Client: What surface of the target does this minibinder cover?

Consultant: A mostly helical, largely hydrophobic face of a YbaB/EbfC DNA-binding family protein from Glycomyces. The structures and outcomes we discuss all come from computation, not from experiment.

Client: Here is the target sequence: MFEDPEGYMRDFQGRMAAMVERASSLNEAMATASATAASPDGEVEVTVAVGGSLQELRLTPAIKQMSAQSLAEMIKAVYREAAEDAGRNATGALADVFGEDNDLVRQARARTQGED

And here is the 94-residue starting binder: SEEYVPLALILLRTEDVKEELDAARAAGDSDRMVDLVDEFADFAAEQFAKDPGLQADPIMSVLAMYLFGPDDSEESRRLARRLARRVRRRLRRR

Predicted complex (target, then binder):
């Protein structure tokens, strides 16, 4: 016995709308995705975008007590921390797209129908 | 109504590329992997060109993590860089 053609098309259209919504959410998440890290005493603060772009570098007057070499190493360490955090944020956004295929649809159906 | 369709197409294609890339990697078929990367880059660039408001660089960075991230080999890092550079180059030509 064949399935309801109108129900099949409705389910297909819902899945397409969900994929477009996932794309919208991913794009919005990437537009605002960033991570900020700071040195232990706050001398250096770095903000890095997903993809590694340096968005902000803040330095306090305390850096005047540091050699240029020490400051450079501190900036590199803080940048690495921020970049790693941004990467973790980015992989979280990816899981919503690929690791949870149809999870939103399944969860919505379970809540509204009360059947399983 | 056409909003985000180009990105949705990129995401759907990414799933296919992941499966094909995993198979090529398991077979040791490096030439196939390069072809897949180049073809995907060209496709993605075509879609990004249709919607300049998309966050192409960060999106391609996360897709490269998905495609290559579990494998920290030099080949995978080279392919990830190749993907990003090729998309960027094709978008600049427009």
């Amino acid at each position: 016995m064949f399935e309801d053609p109108e129900g099949y098309m409705r389910d297909f259209q819902g899945r397409m709308a969900a994929m477009v919504e996932r794309a919208s959410s991913l794009n919005e998440a990437m537009a605002t995705a960033s991570a900020t890290a700071a040195s232990p005493d706050g001398e250096v603060e770095v903000t890095v975008a997903v993809g590694g772009s340096l968005q902000e570098l803040r330095l306090t007057p305390a850096i005047k007590q540091m050699s240029a070499q020490s400051l450079a190493e501190m900036i590199k360490a803080v940048y690495r921390e921020a970049a790693e955090d941004a990467g973790r944020n980015a992989t979280g956004a990816l899981a919503d797209v690929f690791g949870e295929d149809n999870d939103l649809v399944r969860q919505a159906r379970a809540r509204t129908q009360g059947e399983d | 109504s056409e909003e985000y369709v180009p990105l949705a197409l990129i995401l759907l294609r990414t799933e296919d590329v992941k499966e094909e890339l995993d198979a090529a990697r398991a077979a040791g078929d490096s030439d196939r992997m390069v072809d897949l990367v180049d073809e995907f880059a060209d496709f993605a660039a075509e879609q990004f060109a249709k919607d300049p408001g998309l966050q192409a660089d960060p999106i391609m960075s996360v897709l490269a993590m998905y495609l290559f991230g579990p494998d920290d080999s030099e080949e995978s890092r080279r392919l990830a860089r190749r993907l990003a550079r090729r998309v960027r180059r094709r978008l600049r030509r427009r």

How do they fit together?

Consultant: The binder's first helix lies against target Met19, Val20, Ala23, Leu26 and Phe98. Its third helix covers target Met30, Val50, Ala90, Leu94 and Phe98, while binder loops gather around target Asn27.

Client: For tighter binding, is it worth synthesizing a binder with aspartate in place of both Gln55, in a loop, and Pro58, in the third helix?

Consultant: No, it is predicted to bind far worse. Gln55 makes a backbone hydrogen bond to target Asn27 and rests on Met30 and Ala31, while Pro58 meets target Met30 and Val50. The variant has no reliable placement, perhaps because carboxylates are costly to bury against nonpolar groups.

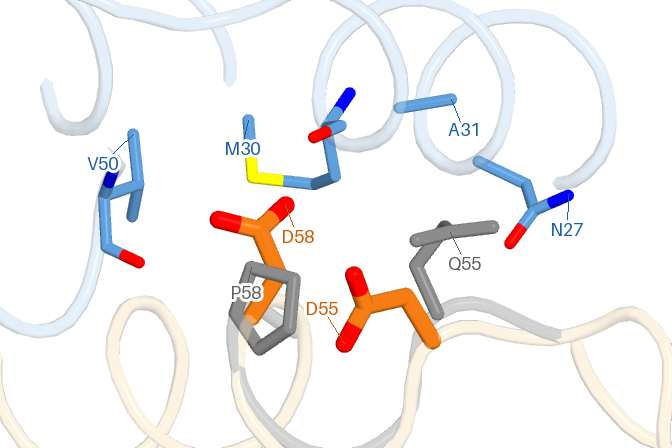
Aspartate in place of binder Gln55 and Pro58, overlaid on the earlier pose near target Asn27, Met30, Ala31 and Val50, with old side chains gray, new ones orange and target residues blue. Dashes in these pictures mark polar contacts in a single prediction; the text follows the consensus of the predictions, so the two can differ.

Client: With isoleucine in place of Ala8, in the first helix, and tyrosine in place of Gln55, is the binder a weaker or stronger partner?

Consultant: Much weaker, the predictions suggest. Ile8 still touches target Met19 and Val20, and Tyr55 keeps the backbone bond while adding packing against target Asn27. Binder Gly53 gains a backbone bond there too, but Leu11 loses target Met19. The added bulk may disturb the fit, though neither change is tested alone.

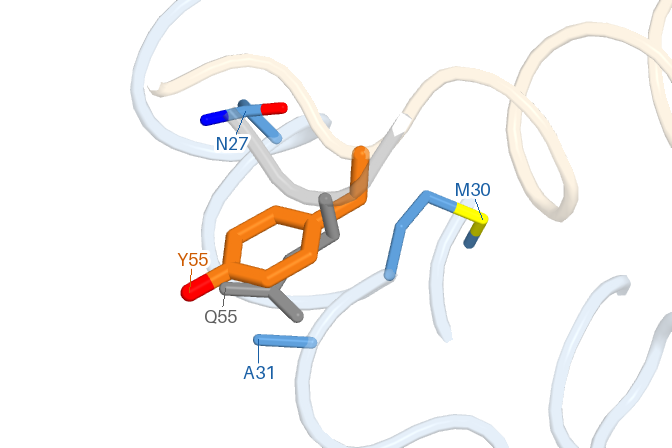
Tyrosine in place of binder Gln55, beside target Asn27, Met30 and Ala31.

Client: In what direction, if any, would lysine in place of Leu7 and aspartate in place of Glu15, both in the first helix, move binding?

Consultant: Sharply downward, as modelled. Leu7 sits against target Ala23 and Glu15 against Phe98, and no dependable arrangement emerges without them. A new charge at one site and a shorter side chain at the other may suit those hydrophobic partners poorly.

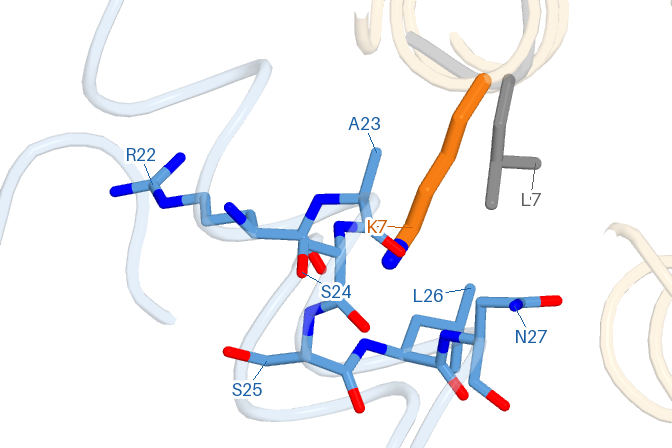
Lysine in place of binder Leu7, overlaid on the earlier pose near target Ala23, Leu26 and Asn27.

Client: Is a variant with aspartate in place of both Gln55 and the third helix's Met65 worth making?

Consultant: No, it is expected to bind worse. Neither aspartate holds a lasting contact, so the binder gives up Gln55's hold around target Asn27 and Met65's packing on target Ala90. Short, charged side chains seem poor substitutes here.

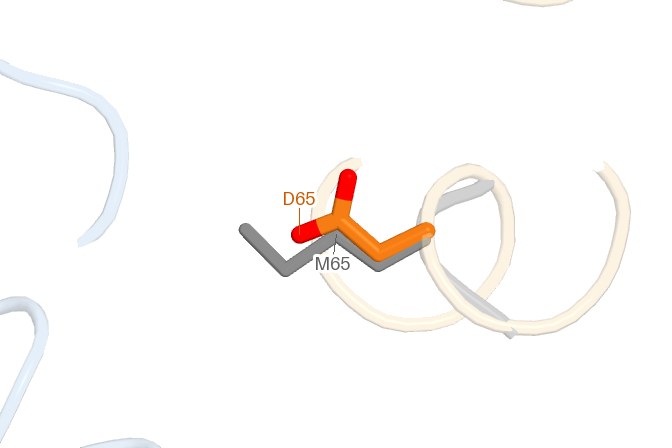
Aspartate in place of binder Met65, with the old binder overlaid on the new pose and no target residue near enough to draw.

Client: Do methionine in place of Gly53, in a loop, and isoleucine in place of Pro58 make a weaker or stronger partner?

Consultant: A far weaker one, by prediction. Gly53 only grazes target Asn27, and Pro58 lies on target Met30 and Val50. The variant cannot be placed with confidence. Glycine and proline have unusual backbone preferences, so replacing them may alter the local shape.

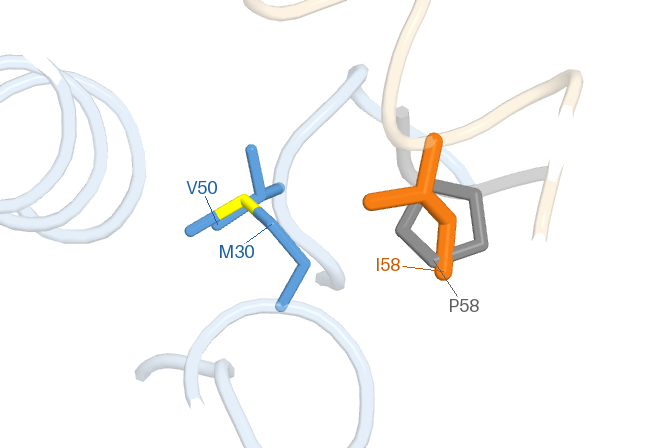
Isoleucine in place of binder Pro58, beside target Met30 and Val50.

Client: Which way, if any, would glutamine in place of Tyr4, in the opening loop, move binding?

Consultant: Upward, in the predictions, making this the best design so far. Tyrosine touches target Ala23, Ser24 and Asn27, and glutamine keeps the first two. Elsewhere, binder Ser61 gains target Val50. The binder may settle a little differently, but the local contacts alone don't explain the gain.

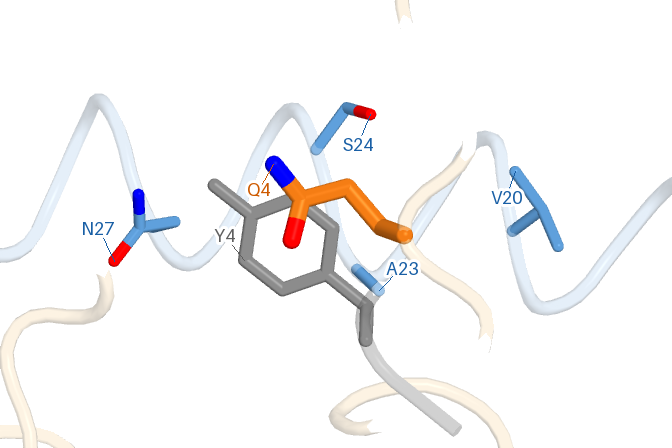
Glutamine in place of binder Tyr4, near target Val20, Ala23, Ser24 and Asn27.

Client: Carrying Gln4 forward, is tryptophan in place of Tyr66, in the third helix, worth synthesizing?

Consultant: No, its predicted binding is worse. Tyrosine lies against target Leu94 and Phe98, whereas tryptophan meets Leu104 instead. Binder Glu15 trades target Phe98 for a salt bridge with Arg15, and binder Leu11 and Ile59 lose target Val97 and Leu26, respectively. Despite some new contacts, the larger ring seems to unsettle the hydrophobic packing.

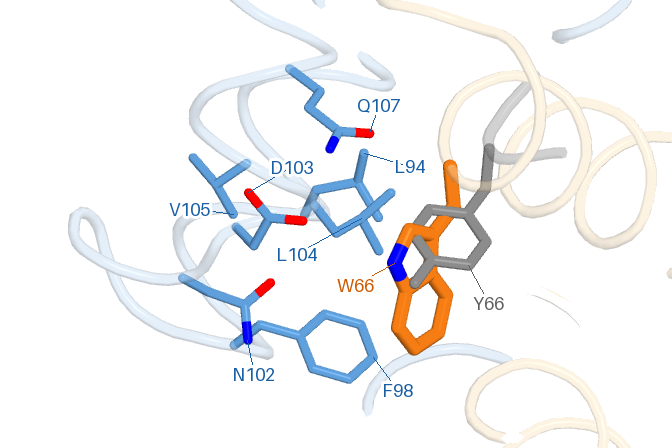
Tryptophan in place of binder Tyr66, near target Leu94, Phe98 and Leu104.

Client: Is the binder a weaker or stronger partner with phenylalanine in place of Leu12, in the first helix, and glycine in place of Pro70, in a loop?

Consultant: Stronger, as computed, and both changes join the best design so far. Leu12 touches only target Met19, while phenylalanine also reaches Arg15 and Met16. Gly70 gives up proline's contact with target Leu104 and just brushes Gln107. Aromatic rings pack well against methionine, which may help, but the two changes cannot be separated.

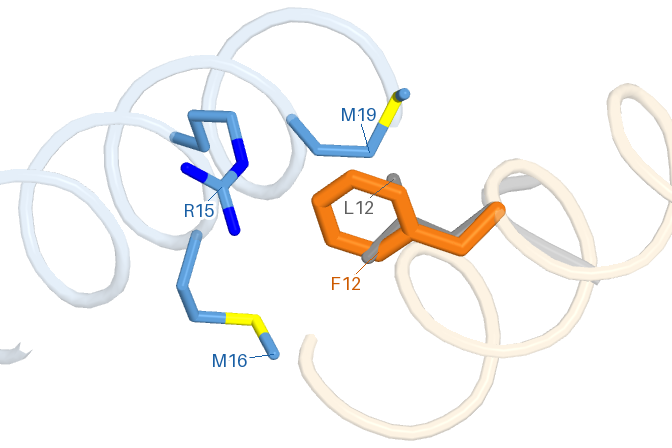
Phenylalanine in place of binder Leu12, beside target Arg15, Met16 and Met19.

Client: Where would isoleucine in place of Leu7 and tyrosine in place of Leu63, in the third helix, take binding?

Consultant: Steeply downward, by prediction. The leucines meet target Ala23 and Phe98, respectively, and the variant finds no convincing bound position. Branching near the backbone or a bulky, hydroxyl-bearing ring could each spoil the fit.

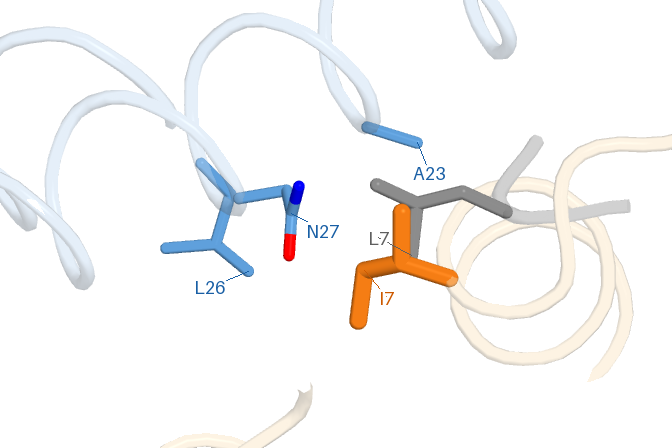
Isoleucine in place of binder Leu7, near target Ala23, Leu26 and Asn27.

Client: Is it worth making a variant with tyrosine back in place of Gln4 and alanine in place of Lys18, in the first helix?

Consultant: Yes, likely so: predicted binding improves, and this becomes the best design so far. Gln4 by now touches only target Ser24, and tyrosine adds Ala23 and Asn27. Lys18 has no stable contact, while Ala18 grazes target Leu104. Binder Tyr66 gains Leu104 and a hydrogen bond to target Asn102, and Met65 gains target Leu94. Since glutamine beats tyrosine in the earlier setting, removing the lysine may matter, but no variant isolates it.

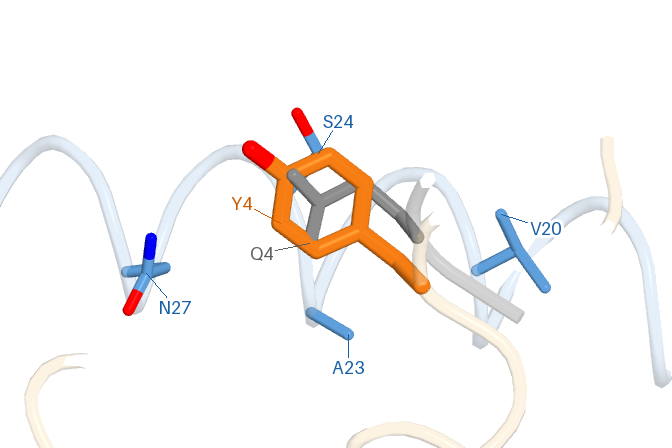
Tyrosine in place of binder Gln4, near target Val20, Ala23, Ser24 and Asn27.

Client: Do methionine in place of binder Phe12 and proline in place of Gly70 give a weaker or stronger partner?

Consultant: Weaker, it appears from the modelling. Methionine keeps the ring's partners, target Met16 and Met19, and adds Arg15. Proline rests on target Leu104 and Gln107, where glycine only skims Gln107 and Arg111. The contacts don't explain the decline; touching more residues need not mean fitting better.

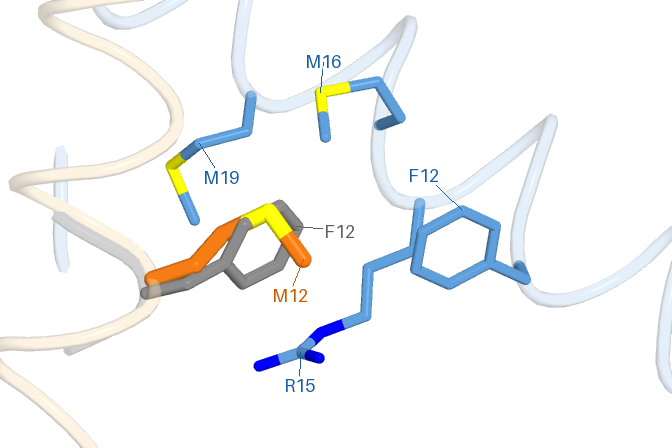
Methionine in place of binder Phe12, near the target's own Phe12, Arg15, Met16 and Met19.

Client: In what direction, if any, would asparagine in place of Gln55 move binding?

Consultant: No direction; predicted binding stays about level. Asparagine keeps the backbone bond to target Asn27, adds further hydrogen bonds with it and still touches Ala31, but loses Met30. The polar gain may offset the lost packing. Gln55 stays.

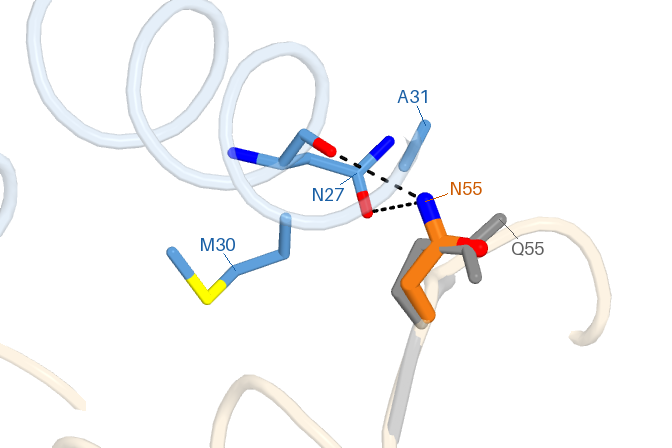
Asparagine in place of binder Gln55, beside target Asn27, Met30 and Ala31.

Client: Would aspartate in place of Gln55 with phenylalanine in place of Tyr66 be worth synthesizing?

Consultant: Probably not; computed binding looks unchanged, so neither is kept. Phe66 retains tyrosine's packing but lacks the hydroxyl that bonds to target Asn102. Asp55 has no persistent contact, binder Ile59 loses target Leu26 and Met30, and Tyr4 gains a hydrogen bond to target Asn27. The ring at 66 may matter more than its hydroxyl, though the changes could mask each other.

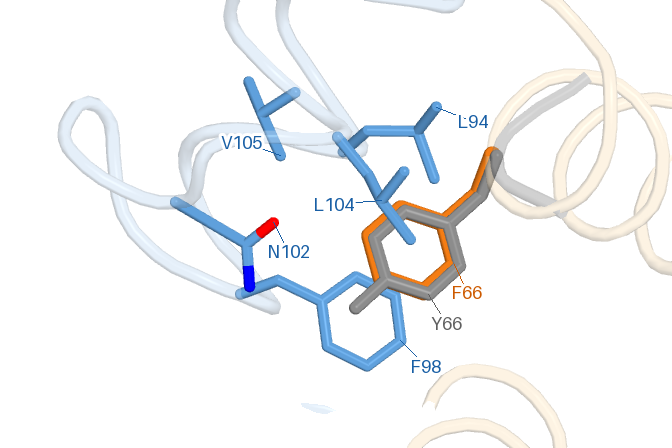
Phenylalanine in place of binder Tyr66, among target Leu94, Phe98, Asn102, Leu104 and Val105.

Client: Is the binder weaker or stronger with methionine in place of Leu7 and aspartate in place of Leu9, both in the first helix?

Consultant: Much weaker, as modelled. Met7 still meets target Ala23, while Asp9 loses leucine's faint touch on target Met16. Binder Val5 and Gly53 gain contacts, but Tyr4 comes away from target Ala23, Ser24 and Asn27, which may account for the drop.

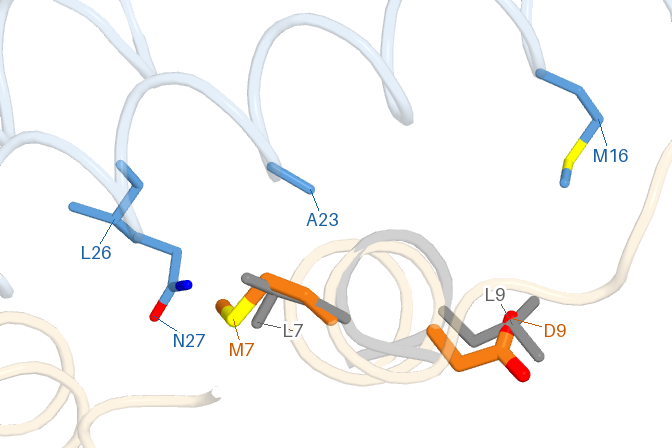
Methionine in place of binder Leu7 and aspartate in place of Leu9, near target Met16, Ala23, Leu26 and Asn27.

Client: Which way would binding go with alanine in place of Glu15 and asparagine in place of Ser61, in the third helix?

Consultant: A long way down, the predictions say. Glu15 lies against target Phe98 and Ser61 against Val50, and the variant yields no trustworthy complex. Alanine may be too short to reach, or asparagine too large and polar for its spot.

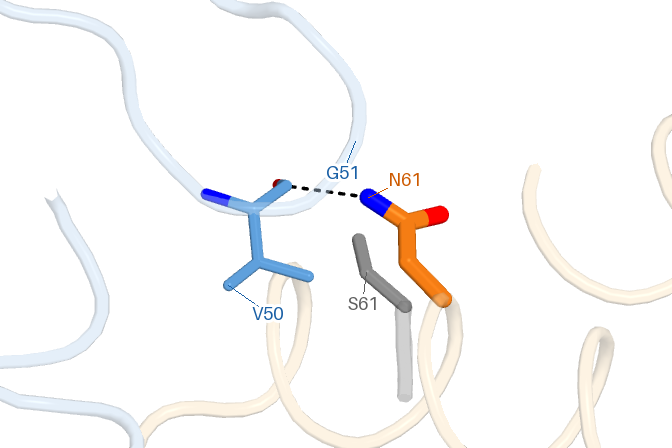
Asparagine in place of binder Ser61, beside target Val50 and Gly51.

Client: Should I synthesize phenylalanine in place of Gln55 with glutamate in place of Gly69, in the loop after the third helix?

Consultant: No, expect far worse binding. Phe55 keeps glutamine's contacts, but Glu69 loses glycine's backbone hydrogen bond to target Arg111 and sits near target Asp103. Binder Ile59, Met65 and Tyr66 also lose contacts. Repulsion between the acids is a plausible cause, though the new ring may contribute.

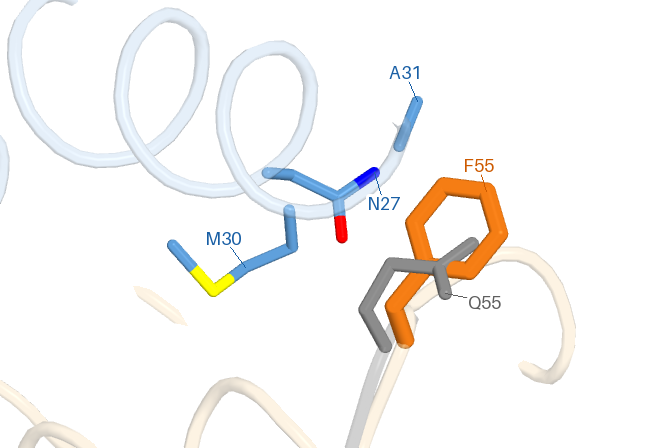
Phenylalanine in place of binder Gln55, beside target Asn27, Met30 and Ala31.

Client: Do glycine in place of Pro58 and leucine in place of Met65 make a weaker or stronger partner?

Consultant: Weaker, by prediction. Glycine hardly reaches target Met30, which proline covers, and leucine keeps target Leu94 but swaps Ala90 for Ala108. Binder Leu11 loses target Leu26, and Ile59 loses Met30, suggesting looser central packing.

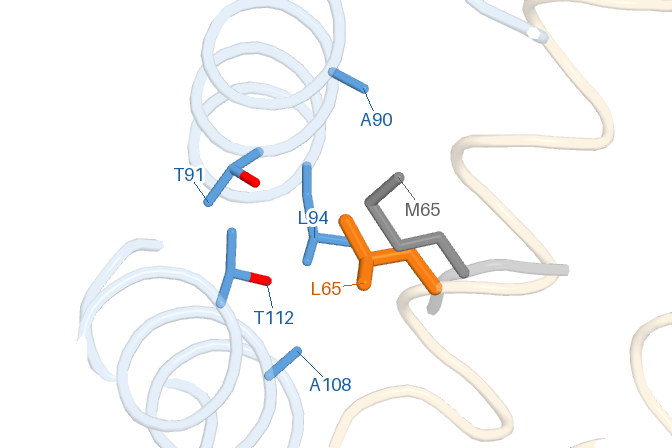
Leucine in place of binder Met65, near target Ala90, Leu94 and Ala108.

Client: How, if at all, would asparagine in place of Glu15 and valine in place of Leu54, in a loop, shift binding?

Consultant: Strongly downward, as computed. They still touch target Phe98 and Asn27, respectively, so the local contacts explain little. The harm may be indirect: binder Gln55 loses target Ala31, and Asp72 loses its packing and salt bridge with target Arg111.

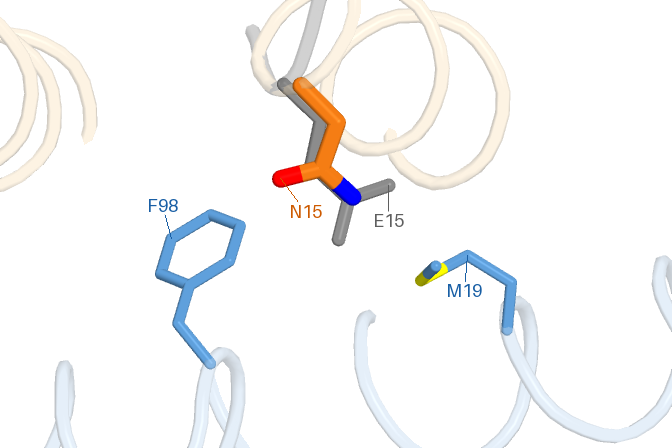
Asparagine in place of binder Glu15, near target Met19 and Phe98.

Client: Is isoleucine in place of Leu11, in the first helix, with alanine in place of Leu54 worth making?

Consultant: No, it is predicted to bind much worse. Ile11 keeps target Met19, Ala23, Leu26 and Val97 and adds Phe98, but Ala54 scarcely reaches leucine's partner, target Asn27, and binder Phe12 loses target Met16. Thinner loop packing or a shifted first helix could be responsible.

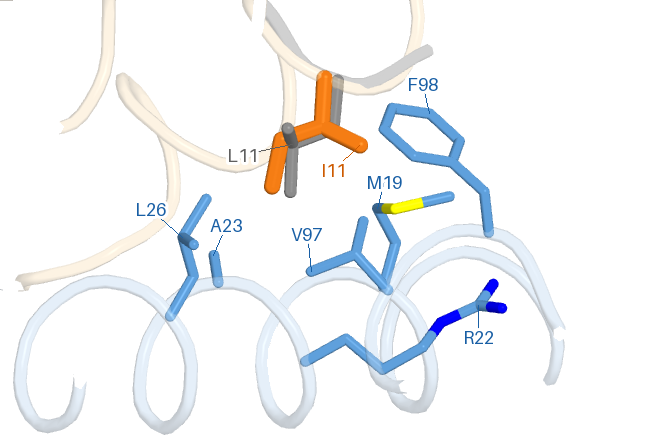
Isoleucine in place of binder Leu11, among target Met19, Ala23, Leu26, Val97 and Phe98.

Client: Which design is best overall?

Consultant: The one with phenylalanine in place of Leu12, alanine in place of Lys18 and glycine in place of Pro70. Its interface is confidently modelled, and its predicted binding is far better than the starting design's. Its sequence is: SEEYVPLALILFRTEDVAEELDAARAAGDSDRMVDLVDEFADFAAEQFAKDPGLQADPIMSVLAMYLFGGDDSEESRRLARRLARRVRRRLRRR

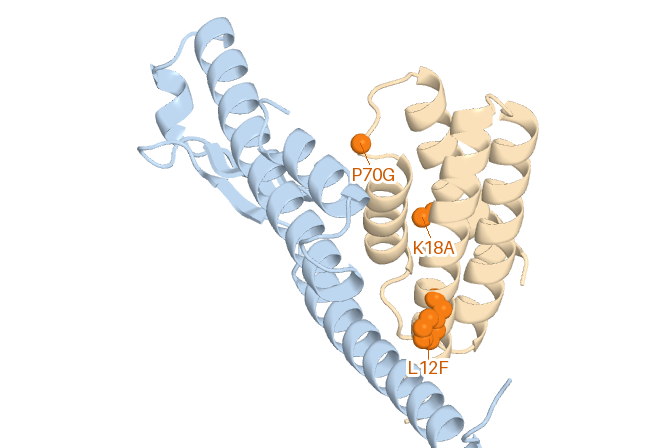
The whole final complex, with the target pale blue, the binder pale orange and side chains that differ from the start as orange spheres.

Client: So what does this target want from a binder?

Consultant: The predictions favor closely fitted hydrophobic packing from two helices. In the first, that means leucines at 7 and 11 by target Ala23, a small Ala8, phenylalanine at 12 against target Met16 and Met19, and the long Glu15 against target Phe98, with alanine at 18. In the third, Pro58, Ile59, Val62, Leu63 and Met65 cover target Met30, Ala90, Leu94 and Phe98, a small Ser61 meets target Val50, and position 66 suits a ring of tyrosine's size.

At the edges, they favor Tyr4, Leu54 and an amide at 55 around target Asn27, with Gly69 and Asp72 engaging target Arg111. They disfavor tryptophan at 66. With less certainty, because these changes come in pairs, they also argue against charges at 7, 58 or 65, an acid near target Asp103, aromatic rings at 55, and shorter side chains at 15 or 54.